# Designing a minibinder against an S-type pyocin domain-containing protein

The binder covered a surface of this bacterial protein built mostly from helices and loops, where aromatic side chains and exposed backbone lay among acidic and basic residues. All structures and effects on binding described here were computed, and none was tested experimentally.

Target sequence: MLSSPYGETNAKGKYSGRDYNSDKAGGPIQDLDWKTATIDREGVDKVKLHTGRFGESAENVVMIDRLEKILKGELQPTDTDKRFYTHEIRELERYRAVGVLDGVSPDDDGVTWNNTHTATLEDYKLSSDRSLLYTPEALKAGDE

Starting binder, 64 residues: MSRERRRRRREYRRIYREALRLMEKRGISPDDEDAFHFFMRMLMRKIAREKGIELRYREFKEVV

Here is the predicted structure of the unmutated complex.
Amino acid sequence: MLSSPYGETNAKGKYSGRDYNSDKAGGPIQDLDWKTATIDREGVDKVKLHTGRFGESAENVVMIDRLEKILKGELQPTDTDKRFYTHEIRELERYRAVGVLDGVSPDDDGVTWNNTHTATLEDYKLSSDRSLLYTPEALKAGDE
Amino acid sequence: MSRERRRRRREYRRIYREALRLMEKRGISPDDEDAFHFFMRMLMRKIAREKGIELRYREFKEVV
């Protein structure tokens, strides 16, 4: 197999339509289900750990604030909350599997992110539509 | 238009071209908004840190 002339990709996500390198994605695509998610403290702490490696992100702040309210019983989880929660935790697992230390963001021009993020979308059969992972309020905050 | 705003506009255009170049290097479609947002944010943070300027995604959208 030849690498792309513009980077090392060798696969295309069935659901996401994105090119990525399946050998650097932290393991094979799984068949996972976000609908069964139970949002708890341990998981939210993992979401915070993983999102934090990318620096400040207003959309992630909004989503994490939602997760904290869900833990307190002040907000009911939506499908979007469950997809965001499971996605960030699964992507963290893939980062760990490719050897990235917790909290570290590799200086690789987004290579690790693209491979693991794409594979995580495929794990859950999701497209790359940002509205699957972010509420409208979160998207608006991130566009500011 | 102020000098500061003109400087930021130049940076937004440069960052935009670089984001597209990186996506092309990775074989990512220029229409992939998820990836585009990630690369734009990554580059904006890098340039803001390096040059000590404040860049905002909304302002970028107004330029492009």

At the start, the binder's helix 2 supplied much of the interface, reaching target R18, F54, E59, W113 and R130. Helix 1 lay against target Y6 and D109, and helix 3 touched target E144. Each step mutated the best design so far, and only predicted improvements were carried forward.

## Step 1. D32S and R58Y

Binder D32, in the loop before helix 2, formed a salt bridge with target R18, as R58 in helix 3 did with target E144. In a word, the prediction for the pair was worse.

S32 hydrogen-bonded to target R18, Y58 made no lasting contact, and the binder shifted. Losing the charge pairs may have been the cause, but the two mutations' shares could not be separated.

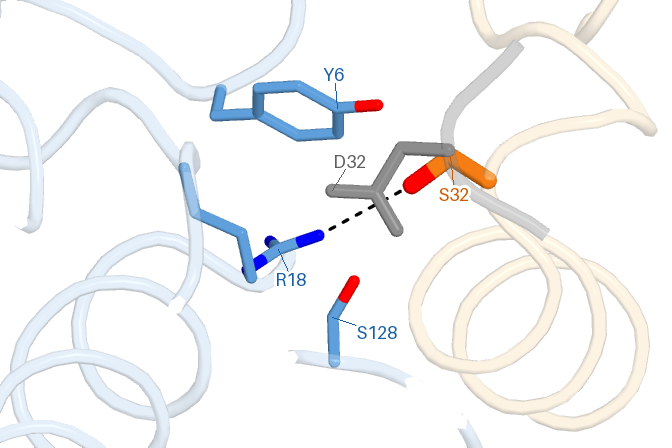
D32S is shown near target Y6, R18 and S128, with the old side chain gray, the new one orange and target residues blue. The close-ups each come from a single predicted structure, whose polar contacts are dashed; some don't hold up in repeat predictions, and the text doesn't count them.

## Step 2. D34M

Binder D34, in helix 2, formed a salt bridge with target R18, hydrogen-bonded to H117 and rested against S128 and R130. If methionine took its place, binding was expected to weaken greatly.

The variant could not be placed reliably on the target. An uncharged, greasy side chain probably suited this arginine-flanked site poorly.

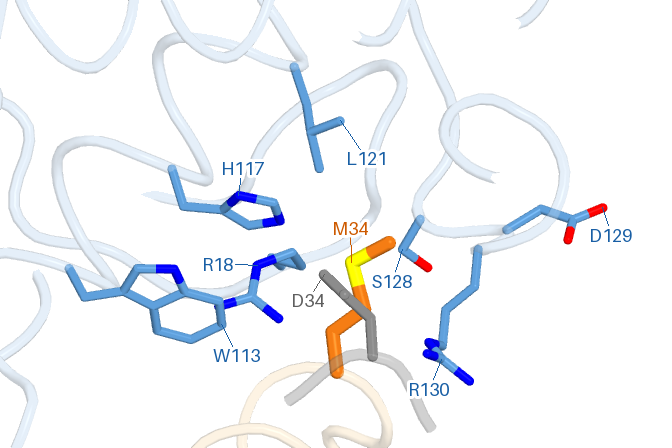
D34M is shown with target R18, H117, S128 and R130.

## Step 3. I28S and F39V

Binder I28, in the loop, grazed target N114, while F39 in helix 2 grazed target D109 and G110. When both mutations were introduced, the predicted complex was far weaker.

No dependable binding position emerged. The faint original contacts did not explain so large a loss, though either hydrophobic residue may have supported the binder's fold.

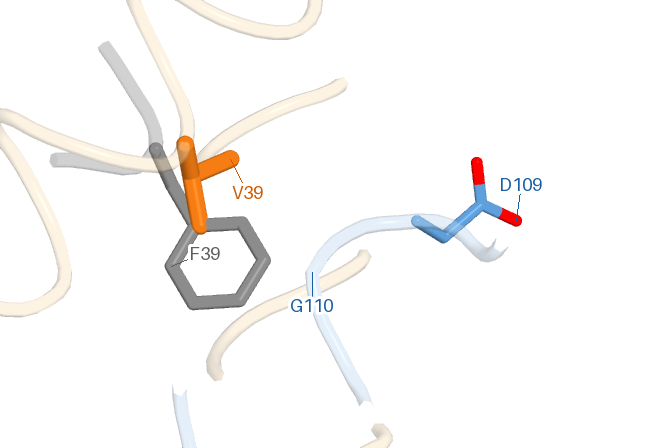
F39V is shown beside target D109 and G110.

## Step 4. D34E and H37R

In helix 2, binder D34 engaged target R18, H117, S128 and R130, and binder H37 leaned on that same R130. Per the model, the pair probably enhanced recognition of the target, and both mutations were carried forward.

E34 kept the aspartate's contacts and also pressed against target H117. R37 gained a salt bridge to target D143, despite lying near the positive charge of target R130. Longer reach at either position could have accounted for the gain.

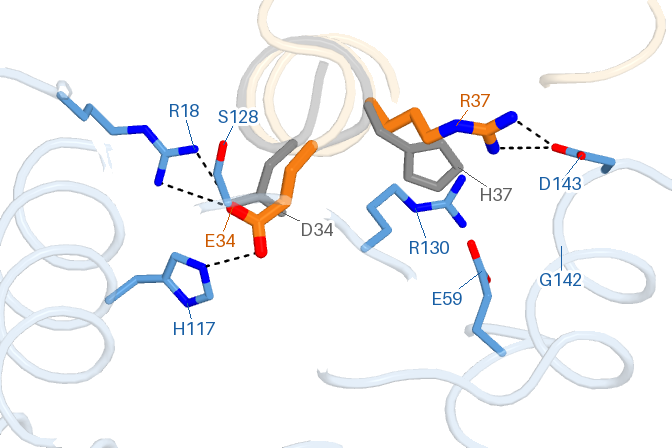
D34E and H37R are shown with target R18, H117, R130 and D143.

## Step 5. E34N

Binder E34 paired with target R18, hydrogen-bonded to H117 and touched S128 and R130. The predicted consequence of E34N was greatly weakened binding.

N34 retained only the contact with target R130, and binder I28 came away from target R18. Since the similarly sized aspartate had made the polar contacts, the missing negative charge was the likely problem.

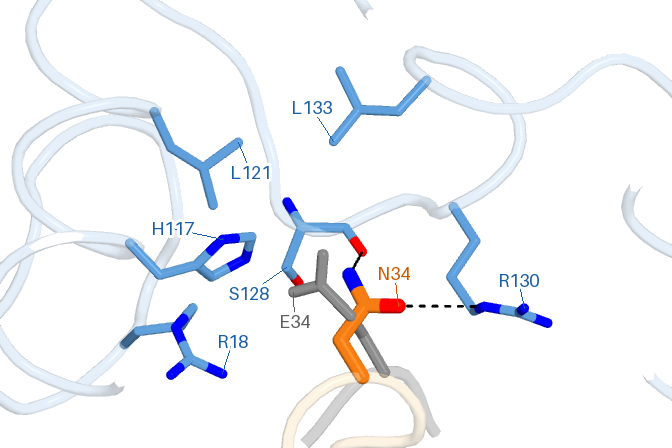
E34N is shown with target R18, H117, S128 and R130.

## Step 6. F60M

Binder F60, in helix 3, had no persistent contact with the target. Summed up in a word, the computed result was better, and F60M was kept.

M60 made no persistent contact either, so the interface did not explain the gain. An effect on the binder's own packing was one possibility.

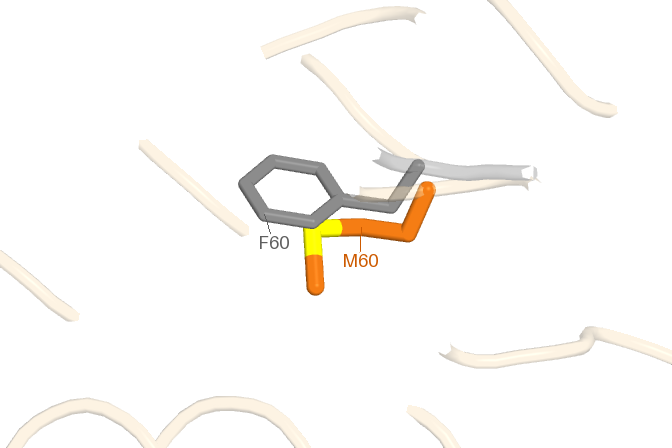
F60M is shown with no target residue close enough to be drawn.

## Step 7. R58Y

Binder R58, in helix 3, now simply rested against target E144. If it became tyrosine, binding was predicted to weaken.

Y58 still touched target E144, so the contacts offered no clear reason. The result did suggest that R58Y had contributed to the loss in step 1.

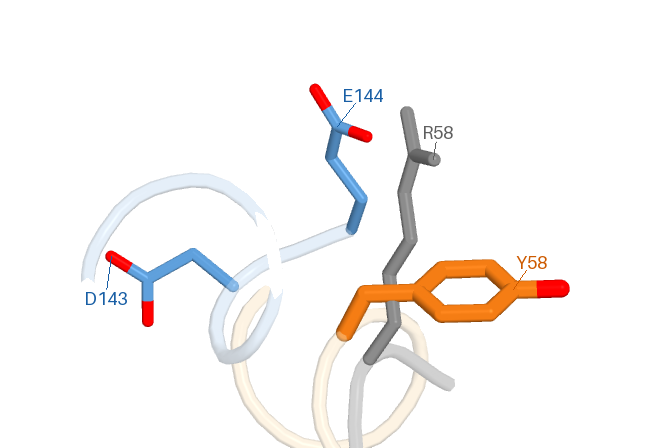
R58Y is shown beside target D143 and E144.

## Step 8. E34P

Binder E34 linked helix 2 to target R18, H117, S128 and R130. When proline was introduced there, the modelled complex was much weaker.

P34 touched only target R130. The binder moved, and its R37 and R41 lost their hydrogen bonds to the backbone of target G142. Proline removed the carboxylate, the likely cause, and may also have disturbed the helix.

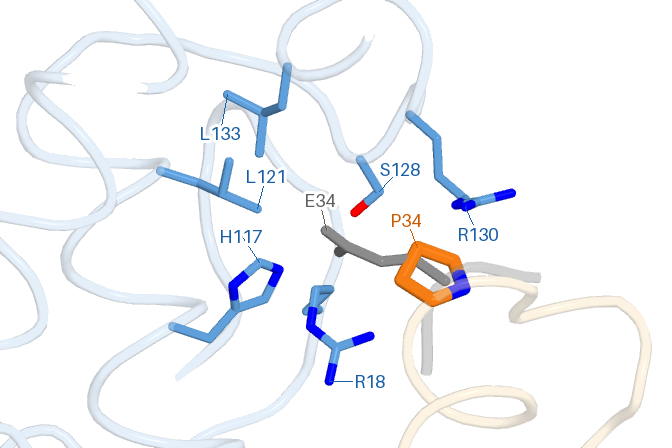
E34P is shown with target R18, H117, S128 and R130.

## Step 9. F39Q

Binder F39, in helix 2, only brushed target D109, G110 and W113. Per the model, F39Q probably impaired recognition of the target severely.

Q39 lay against target Y6 and hydrogen-bonded to the backbone of target D109, but the binder shifted, and its L22 and M42 left D109. The phenyl ring may have maintained a binder shape that the polar side chain could not.

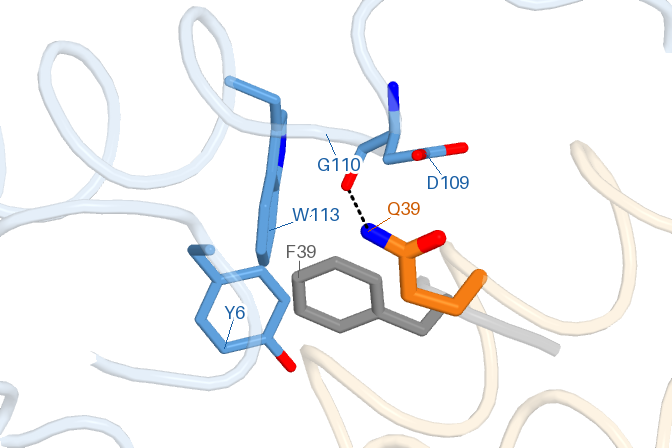
F39Q is shown with target Y6, D109, G110 and W113.

## Step 10. F38L

Binder F38, in helix 2, nestled against the rings of target F54 and W113. The computed consequence of F38L was a large loss of binding strength.

L38 still touched both rings, but the binder repositioned, separating its L22 from target D109 and its R37 from target R130. This aromatic patch probably called for a broad, flat ring as well as hydrophobicity.

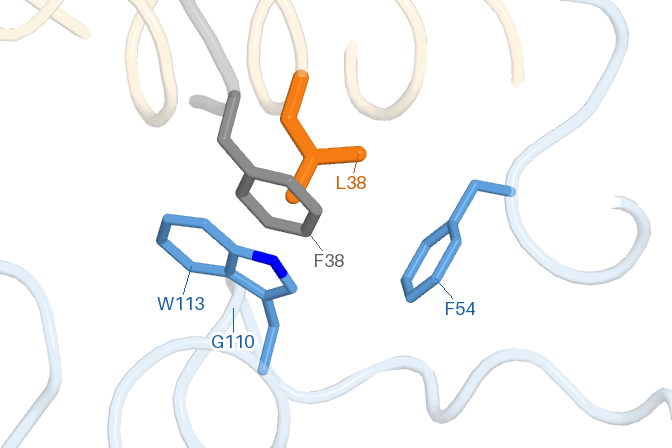
F38L is shown with target F54, G110 and W113.

## Step 11. R26A

Binder R26, in helix 1, lay against target D109 and hydrogen-bonded to its backbone, while its own backbone bonded to target T9. The one-word prediction for R26A was worse.

A26 made only a backbone-to-backbone hydrogen bond with target Y6. A methyl group was probably too small to reach the neighbouring target loops.

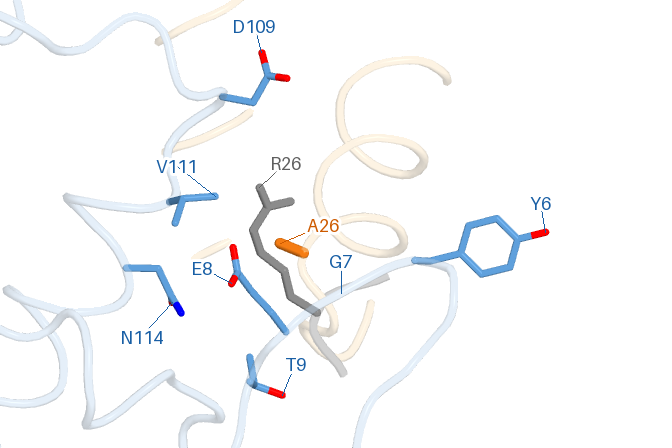
R26A is shown with target Y6, E8, T9 and D109.

## Step 12. A35Y and F38T

In helix 2, binder A35 touched target W113, and binder F38 touched target F54 and W113. If both mutations were made, predicted binding fell sharply.

The binder had no reliable placement. Removing the F38 ring was a plausible cause given step 10, although a bulky tyrosine might also have crowded target W113.

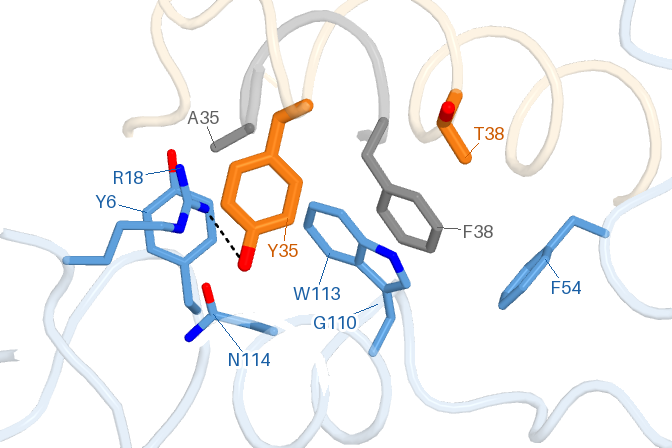
A35Y and F38T are shown with target F54, G110, W113 and N114.

## Step 13. F38L and R45Q

Binder F38 sat on target F54 and W113. Farther along helix 2, R45 hydrogen-bonded to the backbones of target F54 and E56 and lay over G55. When the two mutations were combined, the predicted complex was far weaker.

No trustworthy arrangement was found. F38L alone had already been very damaging, so any added cost of shortening and neutralizing R45 remained unknown.

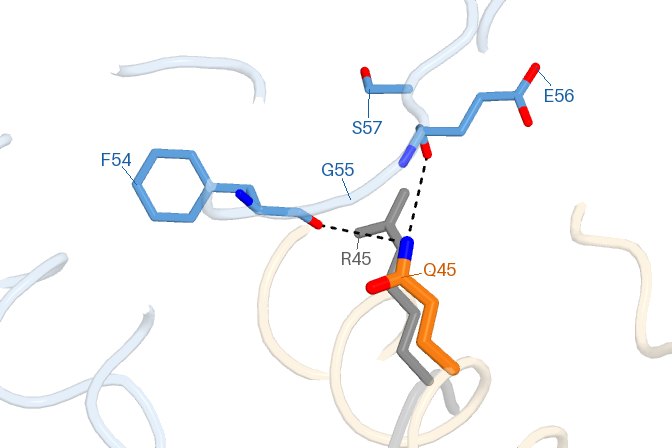
R45Q is shown with target F54, G55, E56 and S57.

## Step 14. R58W

Binder R58 contacted E144 at the target's C-terminus. Per the model, R58W probably left recognition about intact, and the best design so far stayed unchanged.

W58 kept that contact, and binder K61 gained a salt bridge to target D143. This may have offset the loss of arginine, a compensation not seen with tyrosine.

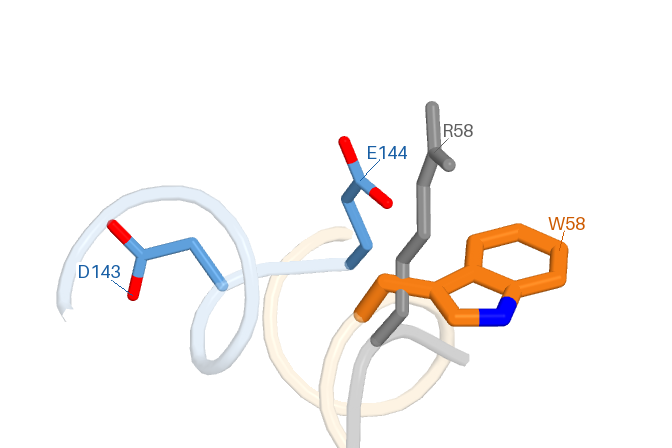
R58W is shown beside target D143 and E144.

## Step 15. R26L

Binder R26 tied helix 1 to target D109 and, through its backbone, to target T9. The predicted consequence of R26L was strengthened binding, and the mutation was carried forward.

L26 gave up those hydrogen bonds and settled against target E8. Together with the alanine result, this suggested that well-fitting bulk mattered more here than charge.

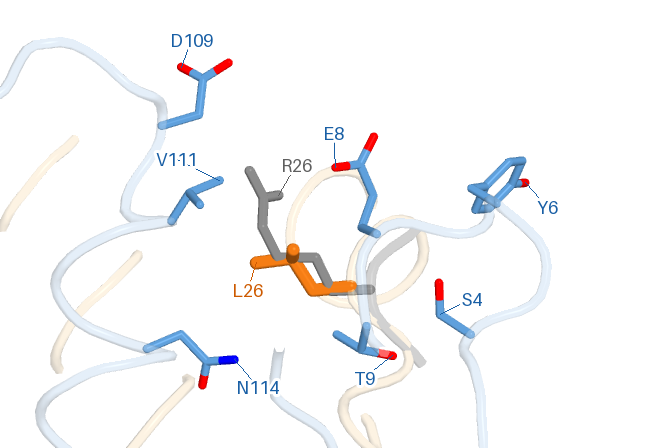
R26L is shown with target Y6, E8, T9 and D109.

## Step 16. L26M and M42A

Binder L26 touched target E8, and M42 in helix 2 covered target D109 and G110. In short, the prediction for this pair was far worse.

M26 contacted target V111 instead, and A42 had no stable contact. Uncovering the target loop beneath M42 was a plausible cause, but neither mutation was tried alone.

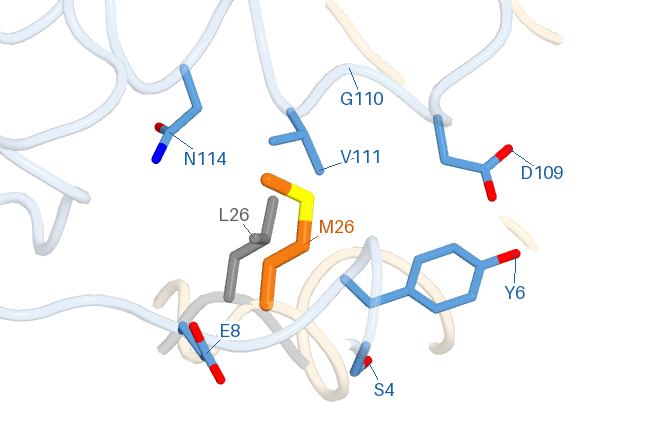
L26M is shown with target Y6, E8, D109 and V111.

## Step 17. E24V and I28F

Binder E24, in helix 1, skimmed target P5 and Y6, while I28 in the loop rested on target R18. If both were mutated, binding was expected to be much weaker.

V24 made no lasting contact, and F28 touched target R18 and N114. Despite new salt bridges elsewhere, binder K25 and L26 left target E8, and binder E34 left target S128. The larger F28 may have displaced its neighbours, though E24V could also have been responsible.

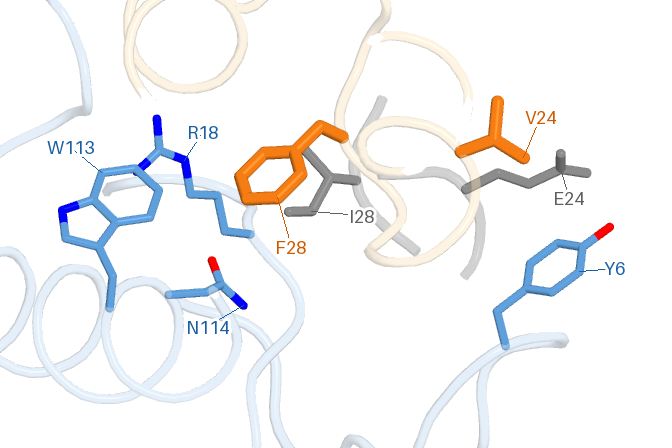
I28F and E24V are shown with target Y6, R18, W113 and N114.

## Step 18. R37Q and F39N

In helix 2, binder R37 by now formed salt bridges with target E59 and D143 and hydrogen-bonded to the backbone of target G142. Binder F39 lay on target G110. When both mutations were introduced, the modelled complex was far weaker.

Q37 no longer held the target, N39 only grazed target Y6, D109 and G110, and the binder shifted, losing helix 1 contacts. Both the lost charge and the lost ring may have contributed.

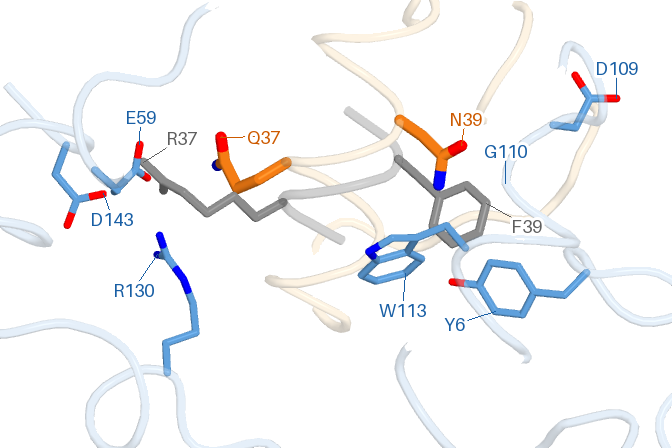
R37Q and F39N are shown with target E59, G110, R130 and D143.

## Step 19. E24T and D32S

Binder E24, in helix 1, lightly touched target P5 and Y6, and D32 in the loop paired with target R18. Per the model, these mutations probably impaired recognition greatly.

The variant could not be positioned with confidence. Losing the salt bridge was a plausible reason, since both steps containing D32S fared poorly, but that mutation was never isolated.

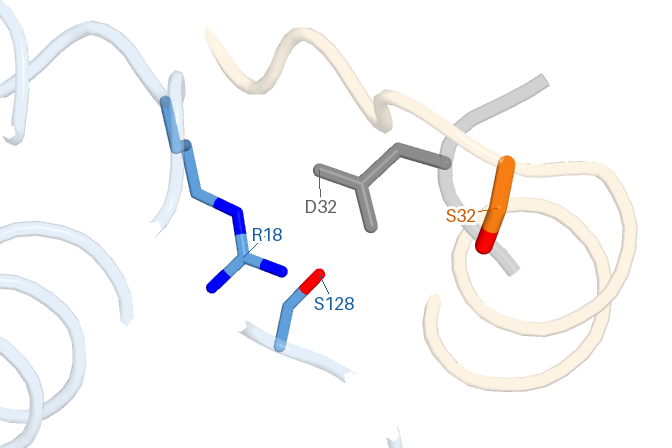
D32S is shown near target R18 and S128, with the variant laid onto the earlier design's pose.

## The final design

The best design overall came from step 15 and carried R26L, D34E, H37R and F60M. It was predicted to bind far better than the start, and its interface was modelled with confidence.

Final binder sequence: MSRERRRRRREYRRIYREALRLMEKLGISPDDEEAFRFFMRMLMRKIAREKGIELRYREMKEVV

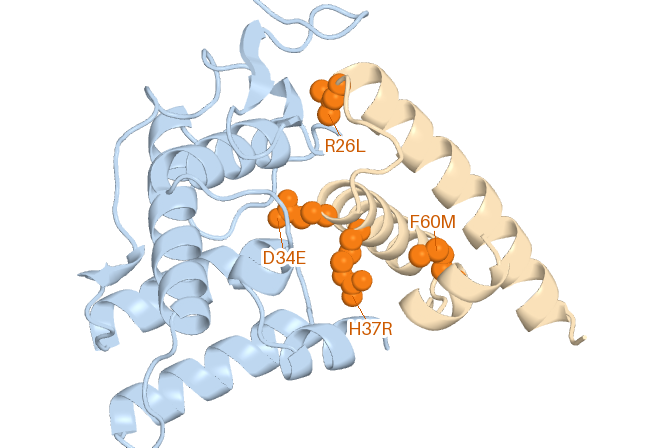
The whole final complex is shown with the target pale blue, the binder pale orange and the side chains that differ from the start as orange spheres.

## What this target wants from a binder

The predictions favored an interface carried by binder helix 2. Position 34 needed an acid facing target R18 and H117, with glutamate preferred when accompanied by binder R37, which reached target E59 and D143. Phenylalanine was favored at 38, against target F54 and W113, and at 39, over target G110. Binder M42 covered target D109 and G110, while binder R41, R45 and K46 met target acids or backbone, though their individual contributions were not established.

Around that helix, the predictions favored leucine at binder position 26 and, for unclear reasons, methionine at 60. Position 58 accepted arginine or tryptophan. Support for keeping binder I28 and D32 beside target R18 came only from paired mutations.

The changes to avoid, by these predictions, were an uncharged residue at 34, loss of the ring at 38 or 39, alanine at 26 and tyrosine at 58. New contacts did not make up for mutations that shifted the binder out of position.